The target is an ISAs1 family transposase from Chromatiaceae. Its binding site is an exposed strand edge flanked by helices, where a 69-residue minibinder pairs one of its own strands and rests side chains on either side.

Target sequence: AMGAQVKIAALIRARGADYVLALKGNQGTLAAEVEEAFIDADVRDYAGYRSELVETVETGHGRRETRRYRTLGNLEAVPQRAAWQDMNMIGMVESEREVNDKLTRELRFYIGSIGLEAATFARAVRTHWTVENQLH

Starting binder: MEPDFDVEEIREIIEENLPEFENLKEWWEIVVIRPKGGEPIYYPFELSSSSPEEAKRFFERLIKALEER

The predicted pose of the binder on its target:
């Protein structure tokens, strides 16, 4: 596991803030655990799971983007959560883009100390994507 | 001025984990959410470099965000 990211998460929590962190290939074991947790929940259509979903649709210039933001609080399938201060949820964003009748899909996974409110999760994710465009 | 634990603690985290930062293959992003007496403030951060200097700048921005009110 990455010691620096775990320590950064702990520092954020010690200061009374929350974190939402994207999982990339450098978190291989954790990412696999999170992905498997979502797969297991999805097979059951999230029945009985602590979960929320919000969907957004954006259109323009002949294209359509649909994003589904899903939170999950059942973390028994994520053993590595024990290393992370106050990991309270895992998140998934499914992005669907339709351009000229061509459909593409992407999944991204997240962990965080926030609650299960999908709107809060979606806002955190979108904040990064909207300001990444050089307005830092 | 040596202020809070924050600056020194972050420097230590950087120094203790330099090899990990030097071996990053993909960037990673983190959003820090601070409560305020109103709408919470969202601070996006990303680290996509194995440079110790860039890692230091990343953490300095993070510390500043955690200390603002």
């Amino acid at each position: 596991a990455m010691g620096a990211q775990v320590k950064i998460a702990a520092l954020i929590r010690a200061r009374g803030a929350d974190y939402v962190l994207a999982l990339k290939g450098n978190q291989g074991t954790l990412a696999a655990e999170v992905e498997e947790a979502f797969i297991d929940a999805d097979v059951r259509d999230y029945a009985g799971y602590r979960s929320e979903l919000v969907e957004t649709v954006e259109t323009g210039h002949g294209r359509r983007e649909t994003r589904r933001y899903r939170t999950l609080g059942n973390l028994e399938a994520v053993p590595q959560r024990a290393a992370w201060q106050d990991m309270n949820m895992i998140g998934m964003v499914e992005s669907e883009r339709e351009v000229n009748d061509k459909l593409t899909r992407e999944l991204r996974f997240y962990i965080g100390s926030i609650g299960l409110e999908a709107a809060t999760f979606a806002r955190a994710v979108r904040t990064h994507w909207t300001v990444e465009n050089q307005l830092h | 001025m040596e202020p809070d634990f924050d600056v020194e603690e972050i420097r230590e985290i950087i120094e203790e984990n330099l090899p990990e930062f030097e071996n990053l293959k993909e960037w990673w992003e983190i959003v820090v959410i601070r409560p305020k007496g109103g709408e919470p403030i969202y601070y996006p951060f990303e680290l996509s470099s194995s440079s110790p200097e860039e890692a230091k700048r990343f953490f300095e921005r993070l510390i500043k965000a955690l200390e603002e009110r």

All structures and changes in binding here are computed predictions, not measurements. Each trial modifies the current lead, initially the starting binder. Residues belong to the binder unless marked as the target's.

## Trial 1

With p.Tyr42Trp and p.Leu62Phe, the predicted interaction suffers. Tyr42 lies against target Arg123, Ala124 and Thr127, while Leu62 grazes target Ile8 and Ile12. Larger rings may crowd these surfaces, but the variant cannot be placed reliably.

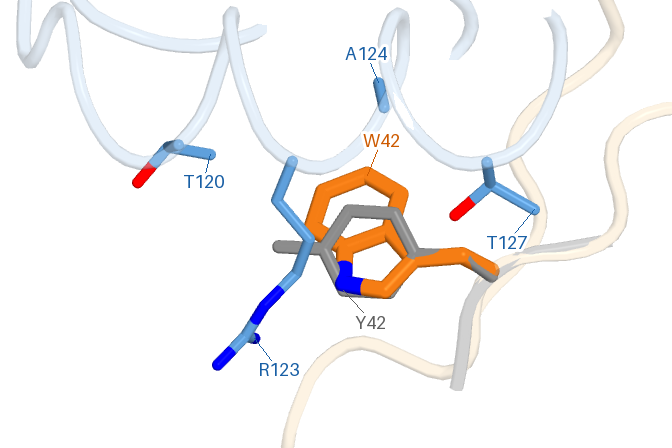
The p.Tyr42Trp mutation (old side chain gray, new orange) is shown with target Arg123, Ala124 and Thr127 (blue). Only one of the repeated predictions is pictured each time, with dashes for its possible hydrogen bonds; only those that persist from model to model count as bonds in the text.

## Trial 2

Versus the current lead, the p.Ile13Gln, p.Glu29His and p.Leu66Met variant is predicted to be the weaker binder. Ile13 meets target Lys7, Glu29 pairs backbones with target Ala22, and Leu66 covers target Leu11, Ile12 and Arg15. The new arrangement is uncertain, and no single mutation can be blamed.

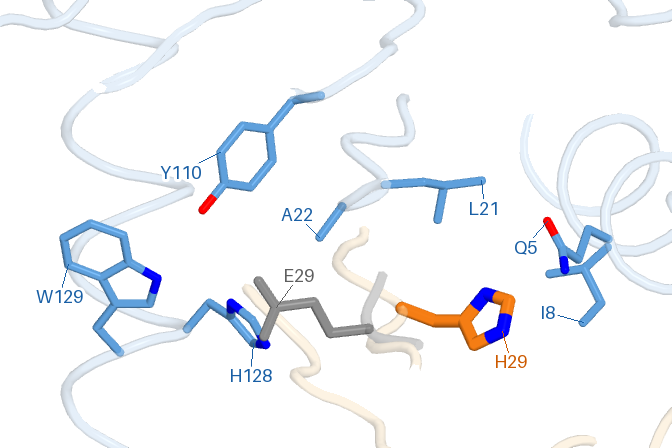
The p.Glu29His site appears with target Ala22 and His128.

## Trial 3

Adding p.Arg34Ala and p.Pro44Tyr is expected to tighten binding, and both are carried forward. Position 34 only brushes target Ala17 either way. On the second strand, Pro44 touches target Thr127, His128 and Val131, whereas Tyr44 concentrates on that histidine, a plausible partner for an aromatic ring. Elsewhere, Phe58 gains contact with target Ile8, so the benefit may be partly indirect.

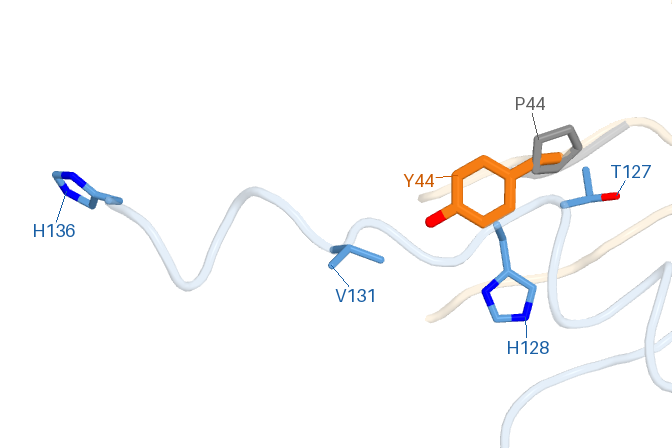
The p.Pro44Tyr site appears with target Thr127, His128 and Val131.

## Trial 4

The p.Glu29Met and p.Phe59Ser form is modelled to grip far less tightly. In the current lead, Glu29 forms a salt bridge with target Arg108 and a hydrogen bond with target His128, and Phe59 packs against target Ile8. Losing both charge and hydrophobic bulk may explain why no dependable pose emerges.

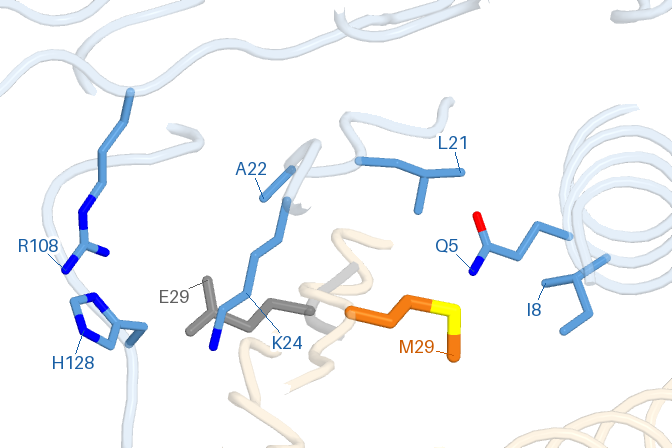
Target Ala22, Arg108 and His128 accompany p.Glu29Met.

## Trial 5

With p.Glu26Met and p.Val31Ala, the computed interaction suffers badly. Loop residue Glu26 hydrogen-bonds to the backbone of target Gly25, while Val31 pairs with target Val20 and touches target Ala124. The variant's placement is unresolved, but alanine fills less space and favors strands less than valine does.

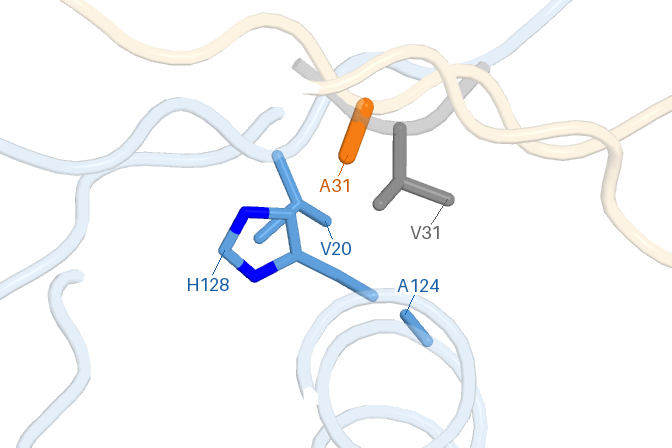
Target Val20, Ala124 and His128 accompany p.Val31Ala.

## Trial 6

The p.Trp28Ile, p.Pro40Arg and p.Glu67Phe variant is predicted to be a much stronger binder than the current lead, and replaces it. Trp28 touches target Gln5, Ile8 and Lys24; the smaller, strand-favoring Ile28 keeps only the glutamine contact. Pro40 has no steady partner, whereas Arg40 forms a salt bridge with target Asp18. Glu67 scarcely reaches target Arg15, but Phe67 packs against it, as aromatic rings often do with arginine. Any of the three may contribute.

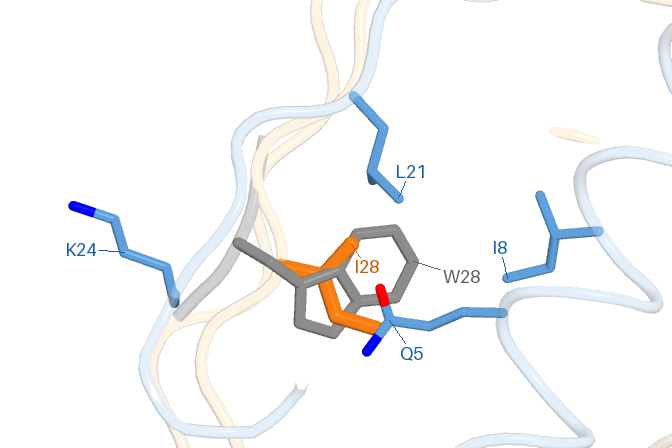
The p.Trp28Ile site appears with target Gln5, Ile8 and Lys24.

## Trial 7

Adding p.Glu29Ala and p.Ile33Met is expected to make binding much weaker. Glu29 and Ile33 pair backbones with target Ala22 and Asp18, respectively. No trustworthy pose results, perhaps because alanine forfeits the salt bridge to target Arg108 and methionine supports the strand less well.

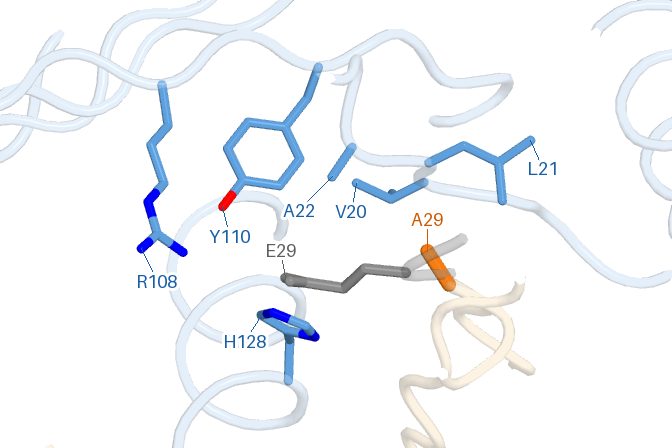
Target Ala22 and Arg108 accompany p.Glu29Ala.

## Trial 8

The p.Glu29Trp and p.Phe67Gln form is predicted to hold the target far less tightly. It gives up the charge facing target Arg108 and the ring against target Arg15. Either loss could matter, and the new contacts cannot be established.

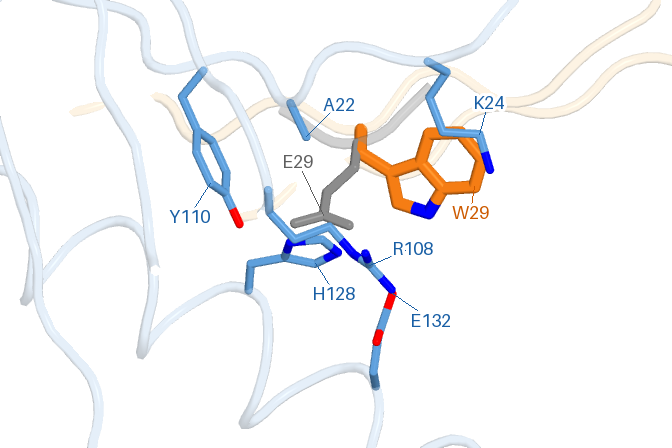
The p.Glu29Trp site appears with target Lys24, Arg108 and His128.

## Trial 9

With p.Ile28Asn, p.Glu29Phe and p.Val31Ile, the modelled interaction suffers greatly. Asn28 loses the packing against target Gln5, while Ile31 keeps valine's contacts. Phe29 retains backbone pairing and touches target His128, but cannot form a salt bridge with target Arg108. Strand pairing alone thus seems insufficient.

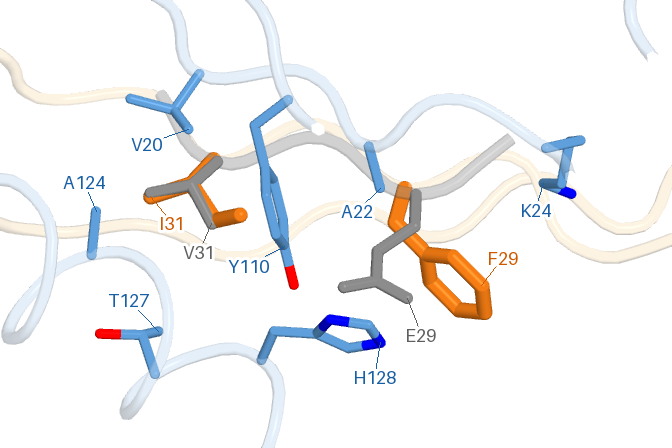
Target Val20, Ala22, Ala124 and His128 accompany p.Glu29Phe and p.Val31Ile.

## Trial 10

Versus the current lead, the p.Val32Ile and p.Phe45His variant is computed to be much the weaker binder. Position 32 still touches target Ile12, and position 45 still lacks a steady partner. Leu24 loses target Ala4 and Phe59 loses target Leu11, but the contacts do not readily explain so large a drop.

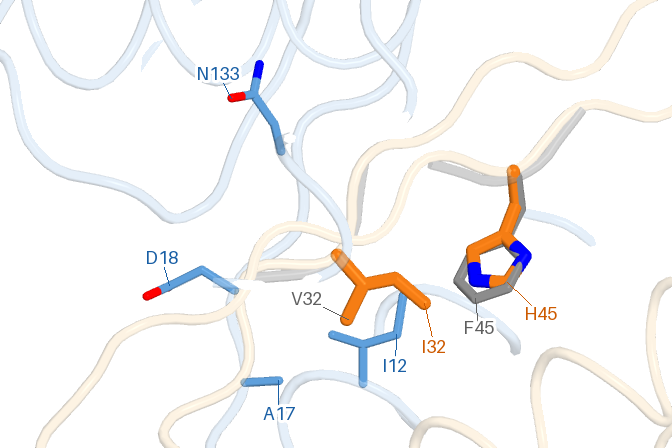
Target Ile12, Asp18 and Asn133 accompany p.Val32Ile and p.Phe45His.

## Trial 11

Adding p.Phe21Val and p.Ile30Leu leaves predicted binding about the same, and neither is kept. Val21 loses phenylalanine's packing against target Ala4 and Ile8. Leu30 keeps target Leu21 and trades target Tyr19 for Ile12. New contacts between Glu20 and target Ala4 may help compensate.

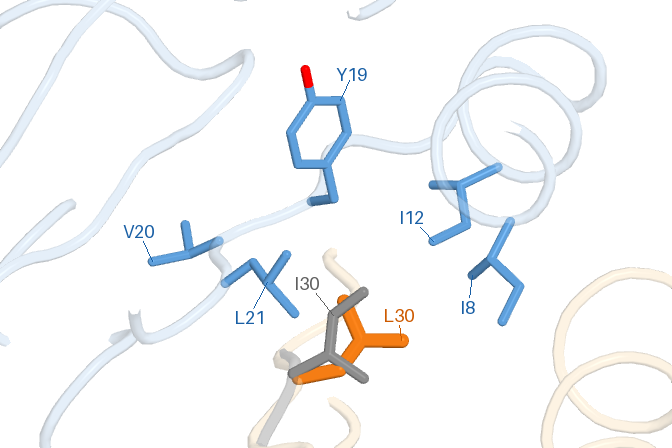
The p.Ile30Leu site appears with target Ile12, Tyr19 and Leu21.

## Trial 12

The p.Glu26Ser and p.Tyr44Pro form is expected to grip less tightly. The shorter Ser26 loses hydrogen bonds to target Gln5 and Asn26. Restored Pro44 still lies against target Thr127 and His128 and adds Val131, but lacks Tyr44's backbone hydrogen bond to target Asn133. The lost polar contacts may outweigh the added packing.

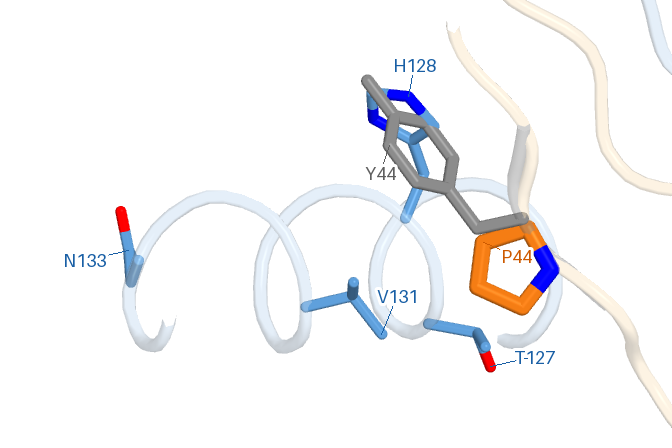
Target Thr127, His128, Val131 and Asn133 accompany p.Tyr44Pro.

## Trial 13

With p.Tyr42Lys and p.Phe67Asp, the predicted interaction suffers severely. Both original rings rest on arginines, Tyr42 on target Arg123 and Phe67 on target Arg15. The variant has no reliable placement, but lysine could repel the first arginine, and aspartate offers the second little packing surface.

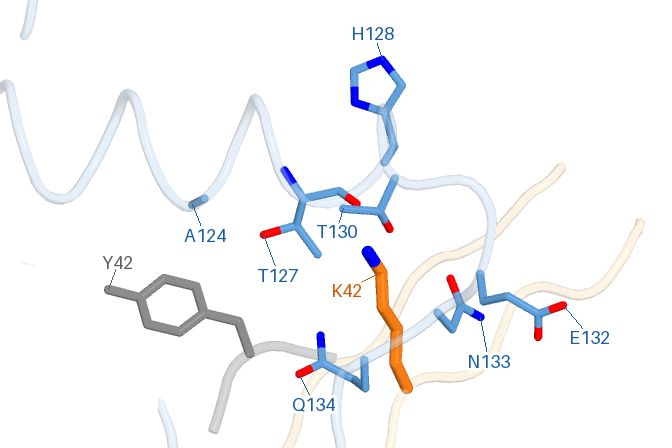
The p.Tyr42Lys mutation is overlaid on the current lead's pose, with target Ala124, Thr127 and His128.

## Trial 14

The p.Tyr42Trp, p.Tyr43Phe and p.Phe67Asp variant is predicted to bind far more weakly than the current lead. The original residues contact target Arg123, Gln134 and Arg15, respectively, and their replacements cannot be positioned with confidence. Trp42 and Asp67 each recur in a setback, though neither is tested alone.

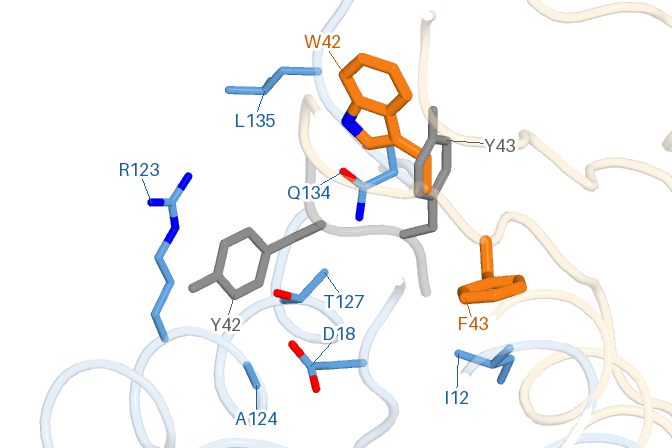
The p.Tyr42Trp and p.Tyr43Phe mutations are overlaid on the current lead's pose, with target Arg123, Ala124 and Gln134.

## Trial 15

Adding p.Ile30Tyr and p.Val31Gly is expected to weaken binding sharply. Ile30 sits against target Tyr19 and Leu21, and Val31 pairs with target Val20. A bulky ring beside a flexible glycine may unsettle this central strand, though the resulting geometry is unclear.

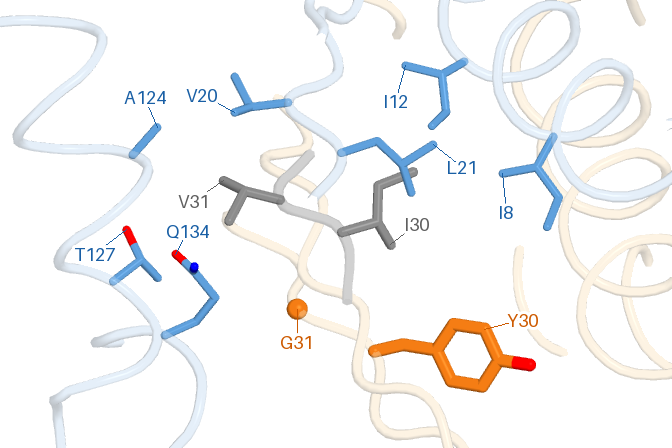
The p.Ile30Tyr and p.Val31Gly mutations are overlaid on the current lead's pose, with target Val20, Leu21 and Ala124.

## Trial 16

The p.Leu62Pro and p.Phe67Val form is modelled to grip much less tightly. Position 62 loses target Ile8, position 67 loses target Arg15, and the binder shifts on the target. Proline probably distorts the second helix, since it cannot donate a backbone hydrogen bond.

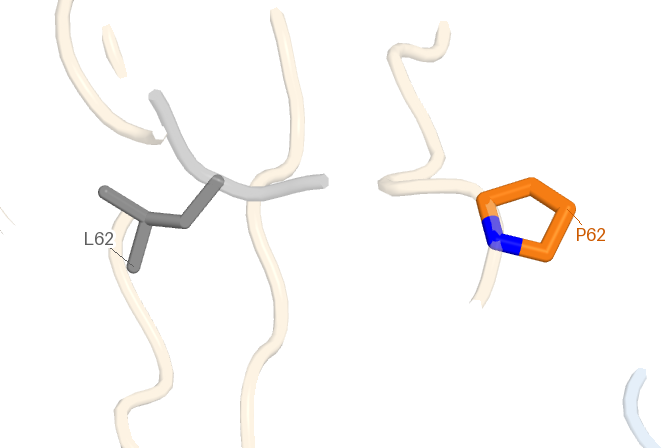
The p.Leu62Pro site is shown with the old binder overlaid on the new pose and no target residue near enough to draw.

## Trial 17

With p.Ile14Leu and p.Leu66Val, the predicted interaction benefits, and both are kept. Position 14 has no steady target contact either way. Val66 preserves packing against target Ile12 and Arg15 but loses a backbone hydrogen bond to the latter. Meanwhile, Glu9 gains a salt bridge with target Arg15 and Leu62 reaches target Ile12, suggesting that the helices settle differently.

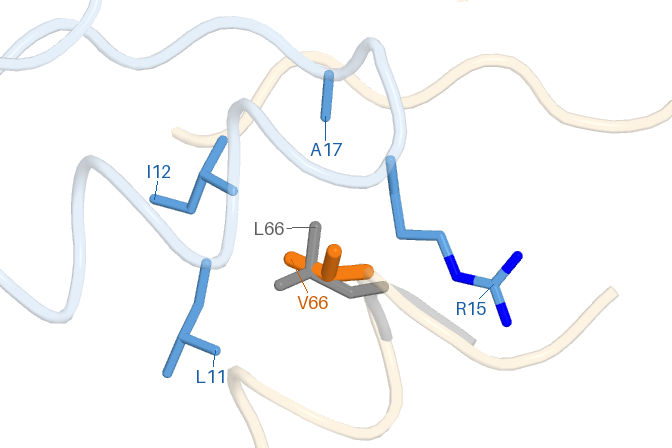
Target Leu11, Ile12 and Arg15 accompany p.Leu66Val.

## The resulting binder

The best design comes from trial 17 and is predicted to bind far better than the start, with a confidently modelled interface. It carries p.Ile14Leu, p.Trp28Ile, p.Arg34Ala, p.Pro40Arg, p.Pro44Tyr, p.Leu66Val and p.Glu67Phe.

Final sequence: MEPDFDVEEIREILEENLPEFENLKEWIEIVVIAPKGGERIYYYFELSSSSPEEAKRFFERLIKAVFER

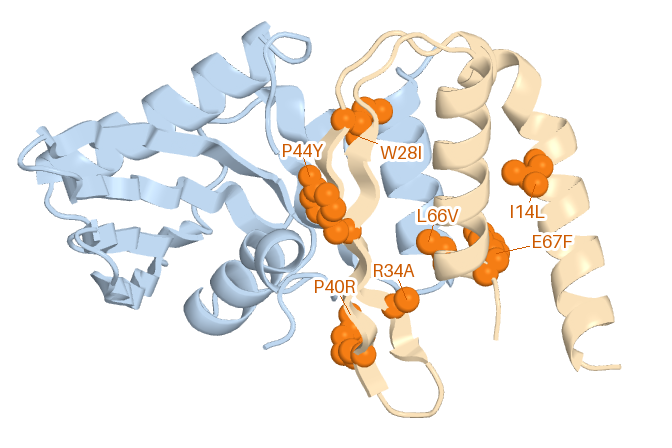
The final complex shows the target in pale blue and the binder in pale orange, with side chains that differ from the start as orange spheres.

## What this target wants

The predictions favor a strand that pairs Glu29, Val31 and Ile33 with target Ala22, Val20 and Asp18, backed by aliphatic side chains at positions 28, 30 and 32. They also favor complementary charges around it: Glu29 facing target Lys24 and Arg108, Arg40 facing target Asp18, and Glu9 facing target Arg15.

On one flank, the preferred design covers target Ile8, Ile12 and Arg15 with hydrophobic Leu62, Val66 and Phe67. On the other, aromatic Tyr42 and Tyr44 lie along the target helix from Arg123 to His128.

The predictions argue against replacing Glu29, Tyr42 or Phe67, shrinking Val31, losing Glu26's hydrogen bonds, or putting proline in the second helix. Because every trial combines mutations, each single-position preference remains an inference.